# Nanobody design against an AlpA family phage regulatory protein

The target is an AlpA family phage regulatory protein from Xanthomonadaceae.

Target sequence: MASEKIDLILKMPAVVTITSLSESSIRRGMRNGIFPACKKLGPRAIGWPESAIRAWVAGTAALSAPQGGPPSGSSS

Starting nanobody, numbered sequentially along the chain: QVQLQESGGGLVQAGGSLRLSCAASGRTFSIHGMGWFRQAPGKEREFVAAIIRKSGFTYDADSVKGRFAISRDNAKNTVYLQMNSLKPEDTAVYYCAAQALYDSPDSLTEEYYWGQGTQVTVSS

A model of the two together, with the target as the first chain:
């Protein structure tokens, strides 16, 4: 199935709900490069692919700099 | 900083169940997300499941969807991984991980913490 296999575009309110980050925190994270960059959907509209938000939740960036754990094959 | 302690690993027969626990201590107020990764010998580390502490949002890898469930107990700063219908392919060292976020007017920054790992072995 399922229609959920299509990469949906999430807008700021949905991203706030999923991540529990404020809009300002999300914007700061994008500026710092630790939160996924948004896509422009129109002149005043931005969004994120659901897959990008899921990857951030999955901690894909965390594999590049593990701390406090055993030395395992983190990719960096 | 943050320390993570896994427990609950062991030997189990195929089709069985196991529950992993990961307790966080230290500066736990900064923890934003927690999750589980696994690594079998000779393979790259693989994401298993994650949970956002405040929202309760979870995400499971396709390879374990419907069989594993991540949950949390925020009062104990602990996450759990319930593993059901275990297969020999699930044999790996399972690592707990935590994402700490530090928010300031200038930036959002992050640090990641890893546990020591706990061995899960599923015999056929």
């Amino acid at each position: 199935m399922a229609s959920e296999k299509i990469d949906l575009i999430l807008k700021m309110p949905a991203v706030v709900t999923i991540t529990s980050l404020s809009e300002s925190s999300i914007r700061r994270g994008m500026r710092n490069g630790i939160f996924p960059a948004c896509k422009k959907l129109g002149p005043r509209a931005i969004g994120w692919p659901e897959s990008a938000i899921r990857a951030w939740v999955a901690g894909t960036a965390a594999l590049s700099a593990p701390q406090g754990g055993p030395p395992s094959g983190s990719s960096s | 900083q943050v320390q993570l302690q896994e427990s609950g690993g062991g030997l189990v027969q195929a089709g069985g169940s196991l529950r992993l626990s990961c307790a966080a201590s230290g500066r736990t107020f900064s923890i934003h997300g927690m999750g589980w990764f696994r690594q079998a010998p000779g393979k790259e580390r693989e994401f298993v499941a994650a949970i956002i502490r405040k929202s309760g949002f979870t995400y499971d890898a396709d390879s374990v969807k419907g069989r594993f469930a991540i949950s949390r107990d925020n009062a104990k700063n602990t996450v759990y991984l319930q593993m059901n219908s275990l297969k020999p392919e699930d044999t790996a060292v399972y690592y707990c991980a935590a994402q700490a976020l530090y928010d300031s007017p200038d930036s959002l920054t992050e640090e990641y913490y890893w546990g020591q790992g706990t061995q899960v072995t599923v015999s056929s």

Every structure and binding outcome described here is a computational prediction, not a measurement.

## 1. I52L, S107P

For the I52L, S107P mutant, predicted affinity declines sharply from the starting design. In the binder, CDR2 residue I52 packs against target V57, while S107 in CDR3 only grazes target R28 and N32. The mutant has no reliable bound pose. Leucine is a modest change of shape, whereas proline restricts the backbone and may distort CDR3. The starting design stays.

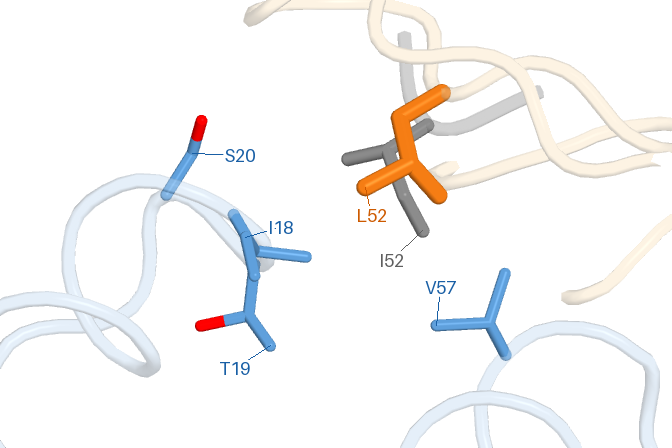
I52L near target I18, T19, S20 and V57, with the old side chain gray, the new one orange and target residues blue. Only one of the repeated predictions is pictured each time, with dashes for its possible hydrogen bonds; the text follows the consensus of the predictions, so the two can differ.

## 2. Q99R, S107E

Q99R with S107E is modelled next, and the verdict is a gain. CDR3 residue Q99 simply rests against target W56. Arginine keeps that packing and adds a hydrogen bond to the W56 backbone, a plausible source of the gain. E107, like the serine, only brushes target R28 and N32, and binder H32 loses contact with target L21. This becomes the best design so far.

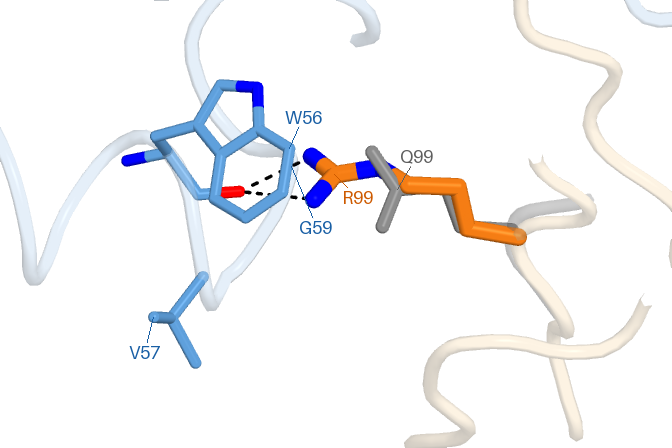
Q99R beside target W56, V57 and G59.

## 3. A50W, R99M

Checked in silico, A50W with R99M looks like a major downgrade. The small A50 in CDR2 lies against target V57, where there is probably little room for tryptophan. Methionine also cannot replace the hydrogen bond from binder R99 to target W56. No dependable pose emerges, and both substitutions are dropped.

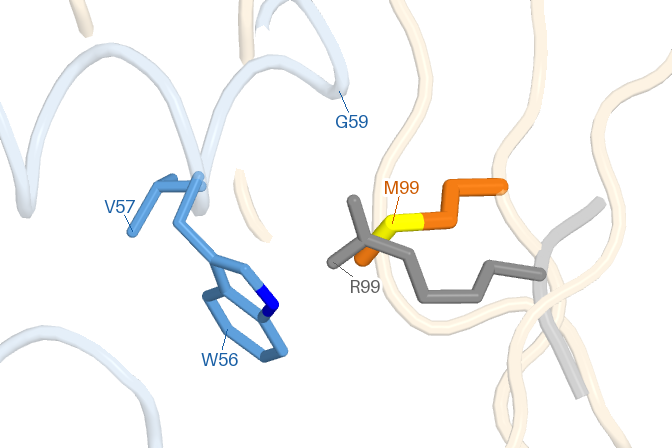
R99M near target W56, V57 and G59.

## 4. R99S, L101M, D103V, Y112R

With R99S, L101M, D103V and Y112R, predicted binding is much weaker than in the best design so far. All four CDR3 positions touch the target: R99 and L101 at W56, L101 also at L21, D103 at S25 and R28, and Y112 at A62. Valine cannot form the aspartate's hydrogen bond or salt bridge, and serine lacks the arginine's reach. With no credible pose, the individual effects cannot be separated.

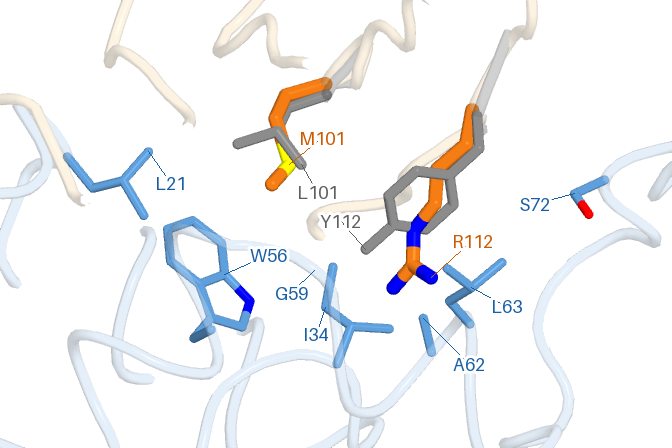
Y112R and L101M laid onto the earlier design's pose, near target L21, W56, A62 and L63.

## 5. S55A, Y59F, L101G, T109N

The S55A, Y59F, L101G, T109N mutant is predicted to lose much of its affinity. In CDR2, S55 hydrogen-bonds to the backbone of target I18, and Y59 lies against target R54 and A58. Both substitutions remove a hydroxyl, while glycine at 101 removes the side chain covering target L21 and W56. Binder T109 is peripheral. The model cannot place the mutant reliably, perhaps because polar and hydrophobic contacts go together.

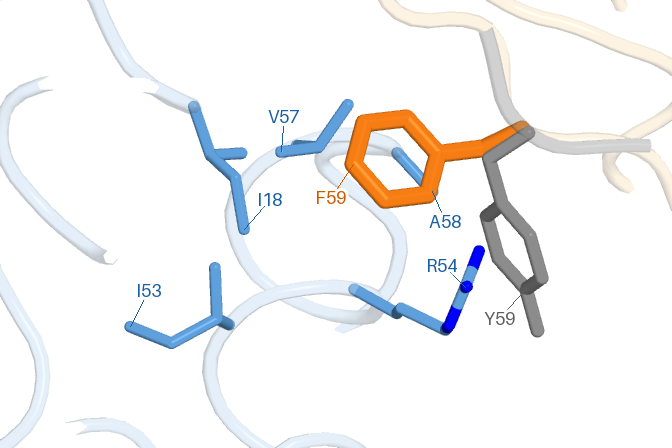
Y59F laid onto the earlier design's pose, near target R54, V57 and A58.

## 6. I52H, S104D

For I52H with S104D, computed affinity falls steeply, and the pose becomes uncertain. Histidine puts a polar ring where binder I52 fits against target T19 and V57, which may suit that spot poorly. Binder S104 bonds to target R28 through its backbone, so aspartate could in principle keep that contact, though it might alter the loop's shape.

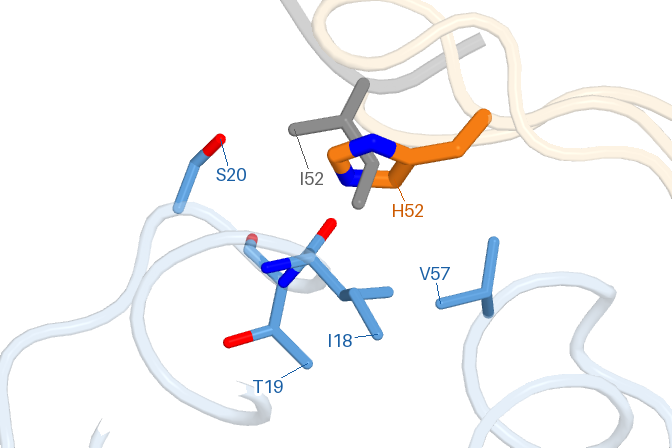
I52H near target I18, T19, S20 and V57.

## 7. H32N, R99L, S104G, E111D

Modelling H32N, R99L, S104G and E111D together gives a verdict of heavy loss. CDR1 residue H32 bonds to the backbone of target T19 and touches target W56. Leucine at 99 cannot hydrogen-bond through its side chain, and glycine may loosen the backbone at 104 that meets target R28. Binder E111 has no consistent contact. No convincing complex forms, so these explanations remain tentative.

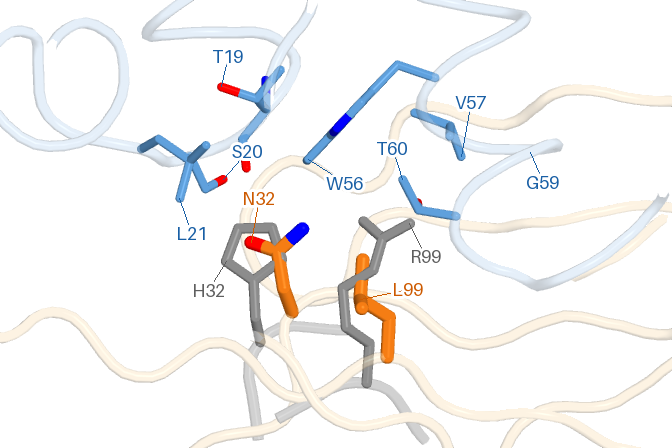
H32N and R99L near target T19, S20, L21 and W56.

## 8. F57Y, R99M

In silico, F57Y with R99M looks like a downgrade. Binder M99 still packs against target W56 but lacks the backbone hydrogen bond. In CDR2, Y57 keeps the phenylalanine's contact with target I18 and loses the one with target V57. Binder H32 picks up target S20 and L21, and framework R45 bonds to the backbone of target G68, but these additions apparently do not compensate. The design from mutant 2 stays.

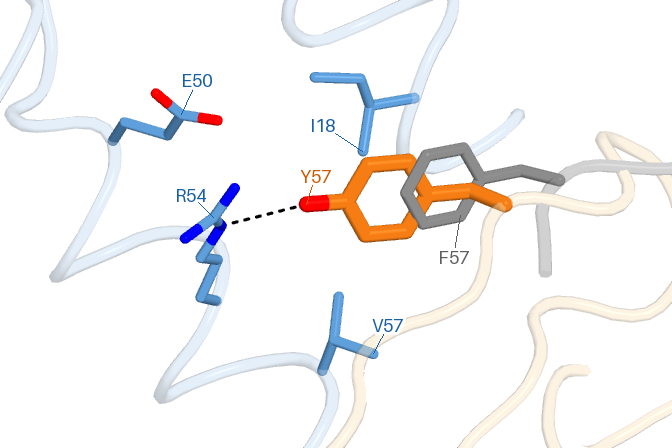
F57Y near target I18, E50, R54 and V57.

## 9. I52Y, S55G

Predicted binding for I52Y with S55G is far below that of the best design so far. Tyrosine may be too large for the space binder I52 fills beside target T19 and V57. Glycine removes the hydroxyl that bonds to target I18 and may loosen the backbone that bonds to target S20. The mutant has no trustworthy pose.

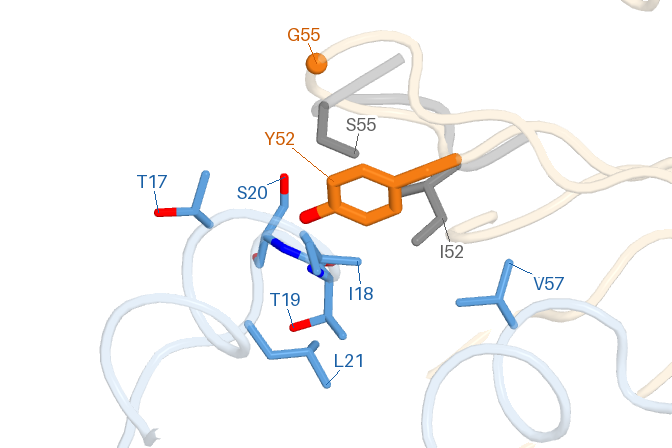
I52Y and S55G laid onto the earlier design's pose, near target I18, T19, S20 and V57.

## 10. S55L, Y59W, R99K, E111N

The S55L, Y59W, R99K, E111N mutant suffers a large loss of predicted affinity. Leucine cannot make the serine's bond to target I18, and tryptophan adds bulk against target R54 and A58. Lysine keeps the charge at 99 but may not reproduce the arginine's bond to target W56. Binder position 111 has no steady contact to lose. The pose is unresolved, and no single cause stands out.

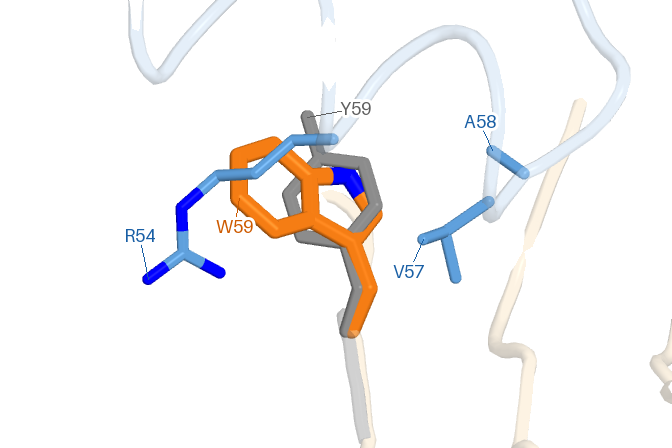
Y59W laid onto the earlier design's pose, near target R54, V57 and A58.

## 11. I52L, T58I, D103W, L108F

For the I52L, T58I, D103W, L108F mutant, modelled affinity declines. Binder W103 lies against target S25 and R28 but forms neither the hydrogen bond nor the salt bridge of aspartate, a likely cost. Binder L52 and F108 keep their predecessors' contacts, and position 58 still has no steady contact.

The pose also shifts. Binder F37 moves from target L63 to A61, binder Y112 moves from target A62 to T60, and binder L101 leaves target L21. Since L52 can be accommodated here, the proline is the stronger suspect in mutant 1.

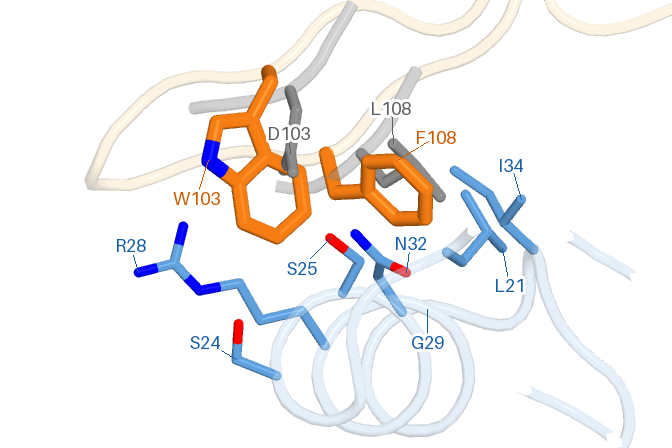
L108F and D103W near target S25, R28, G29, N32 and I34.

## 12. K54S, R99S, D103F, P105G

K54S, R99S, D103F and P105G are evaluated together, and the predicted verdict is a severe loss. The substitutions shorten the CDR2 lysine that touches target S20, remove the arginine that bonds to target W56, and take away the charge paired with target R28. Binder P105 hardly meets the target but may stiffen CDR3. No reliable pose remains to show which change matters most.

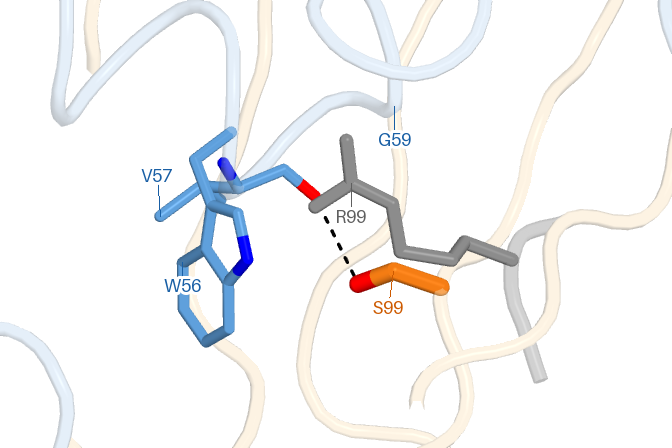
R99S near target W56, V57 and G59.

## 13. S55M, F57V, L108Y, E110I

Checked computationally, S55M, F57V, L108Y and E110I look like a substantial downgrade, with no settled pose. Methionine lacks the hydroxyl that bonds to target I18, and valine offers less surface than phenylalanine to target I18 and V57. Binder L108 and E110 both rest on target I34, so replacing them together may also disturb the fit of CDR3.

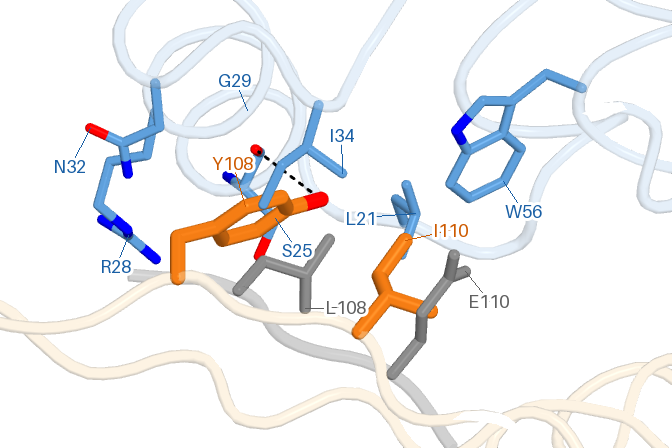
L108Y and E110I near target R28, G29, N32 and I34.

## 14. F57Y, L108I

With F57Y and L108I, predicted binding is stronger than in the best design so far. Binder Y57 retains both target I18 and V57 this time. Binder I108 keeps the backbone bond to target N32 and the packing on R28 and I34, while trading contact with G29 for packing on N32. Binder L101 loses target L21.

The branched isoleucine may fit better, although the contacts do not clearly explain the gain. The result also suggests that R99M was the main liability in mutant 8. Both substitutions are carried forward.

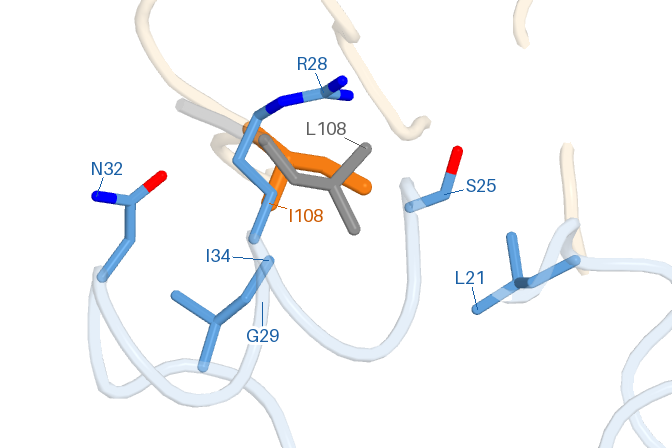
L108I beside target R28, G29, N32 and I34.

## 15. F29D, H32N, E111L, Y112F

The F29D, H32N, E111L, Y112F mutant gains predicted affinity. Binder N32 preserves the histidine's hydrogen bond to the target T19 backbone but no longer touches target W56. Binder F112 stays on target A62 and exchanges G59 for A61, and framework R45 gains packing on target L63. Positions 29 and 111 make no steady contact before or after.

A ring without a hydroxyl may suit the two alanines, but no substitution is tested alone. All four enter the best design so far.

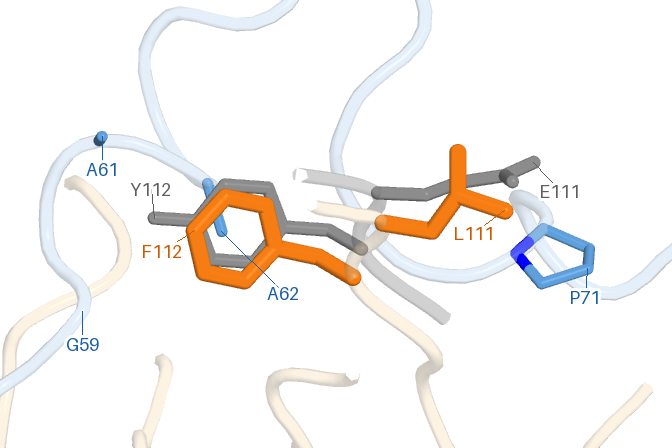
Y112F and E111L near target G59, A61, A62 and P71.

## 16. N32S, I52E

For N32S with I52E, expected affinity drops sharply. Serine may be too short to reach the target T19 backbone from binder position 32. Glutamate puts a charge where isoleucine packs against target T19 and V57, and burying it would probably be costly. The model finds no dependable pose, and both substitutions are discarded.

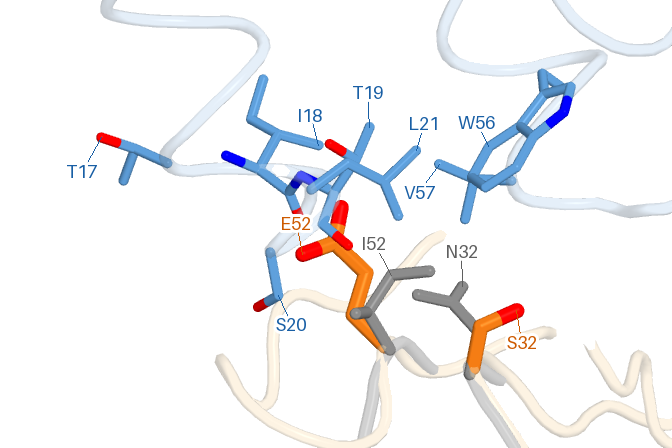
I52E and N32S laid onto the earlier design's pose, near target T19, S20, W56 and V57.

## 17. E107A, I108V

E107A with I108V is modelled, and the verdict is a loss. Binder A107 only skims target R28 and N32, as glutamate does. Binder V108 keeps the backbone bond to target N32 and still touches R28 and I34, but swaps packing on N32 for S25 and G29. The contacts give no clear explanation. Valine may fill the site less well, or the glutamate's charge may help near target R28.

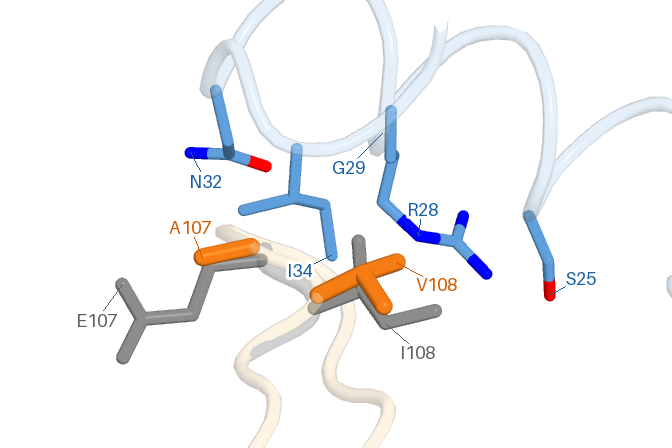
I108V and E107A near target S25, R28, G29, N32 and I34.

## Final design and what the target favors

The best design overall is mutant 15, which is predicted to bind far better than the starting nanobody. It carries F29D, H32N, F57Y, Q99R, S107E, L108I, E111L and Y112F.

Final sequence: QVQLQESGGGLVQAGGSLRLSCAASGRTDSINGMGWFRQAPGKEREFVAAIIRKSGYTYDADSVKGRFAISRDNAKNTVYLQMNSLKPEDTAVYYCAARALYDSPDEITELFYWGQGTQVTVSS

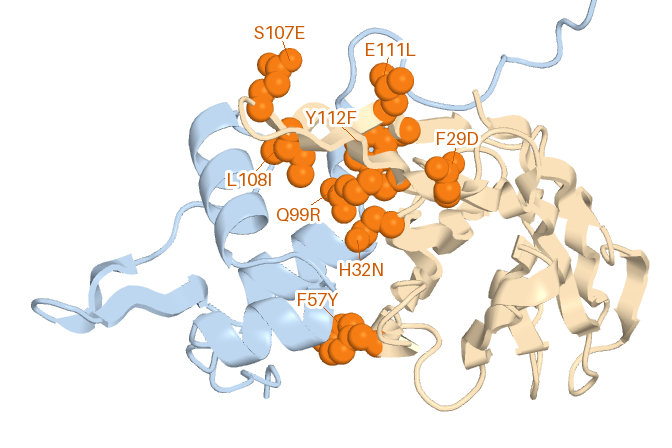
The whole final complex, with the target pale blue, the binder pale orange and side chains that differ from the start as orange spheres.

The predictions favor side chains that hydrogen-bond to the target's backbone: asparagine or histidine at binder position 32 for T19, serine at 55 for I18, and arginine at 99 for W56. They also favor aspartate at 103, which engages target S25 and R28.

Packing centers on target W56 and V57. The favored binder residues there are a small A50, an aliphatic I52, L101 and an aromatic ring at 57, where the final tyrosine also hydrogen-bonds to target R54. Binder Y59 covers target R54 and A58, I108 suits the patch of target R28, N32 and I34, and F112 rests on target A61 and A62. Framework residues F37, R45 and W114 gather around target L63.

The predictions argue against bulk at binder position 50, polar or aromatic residues at 52, and replacing S55, R99 or D103. Extra hydrophobic surface does not appear to make up for lost hydrogen bonds or the salt bridge. Because every mutant combines substitutions, these preferences are inferences from patterns across mutants.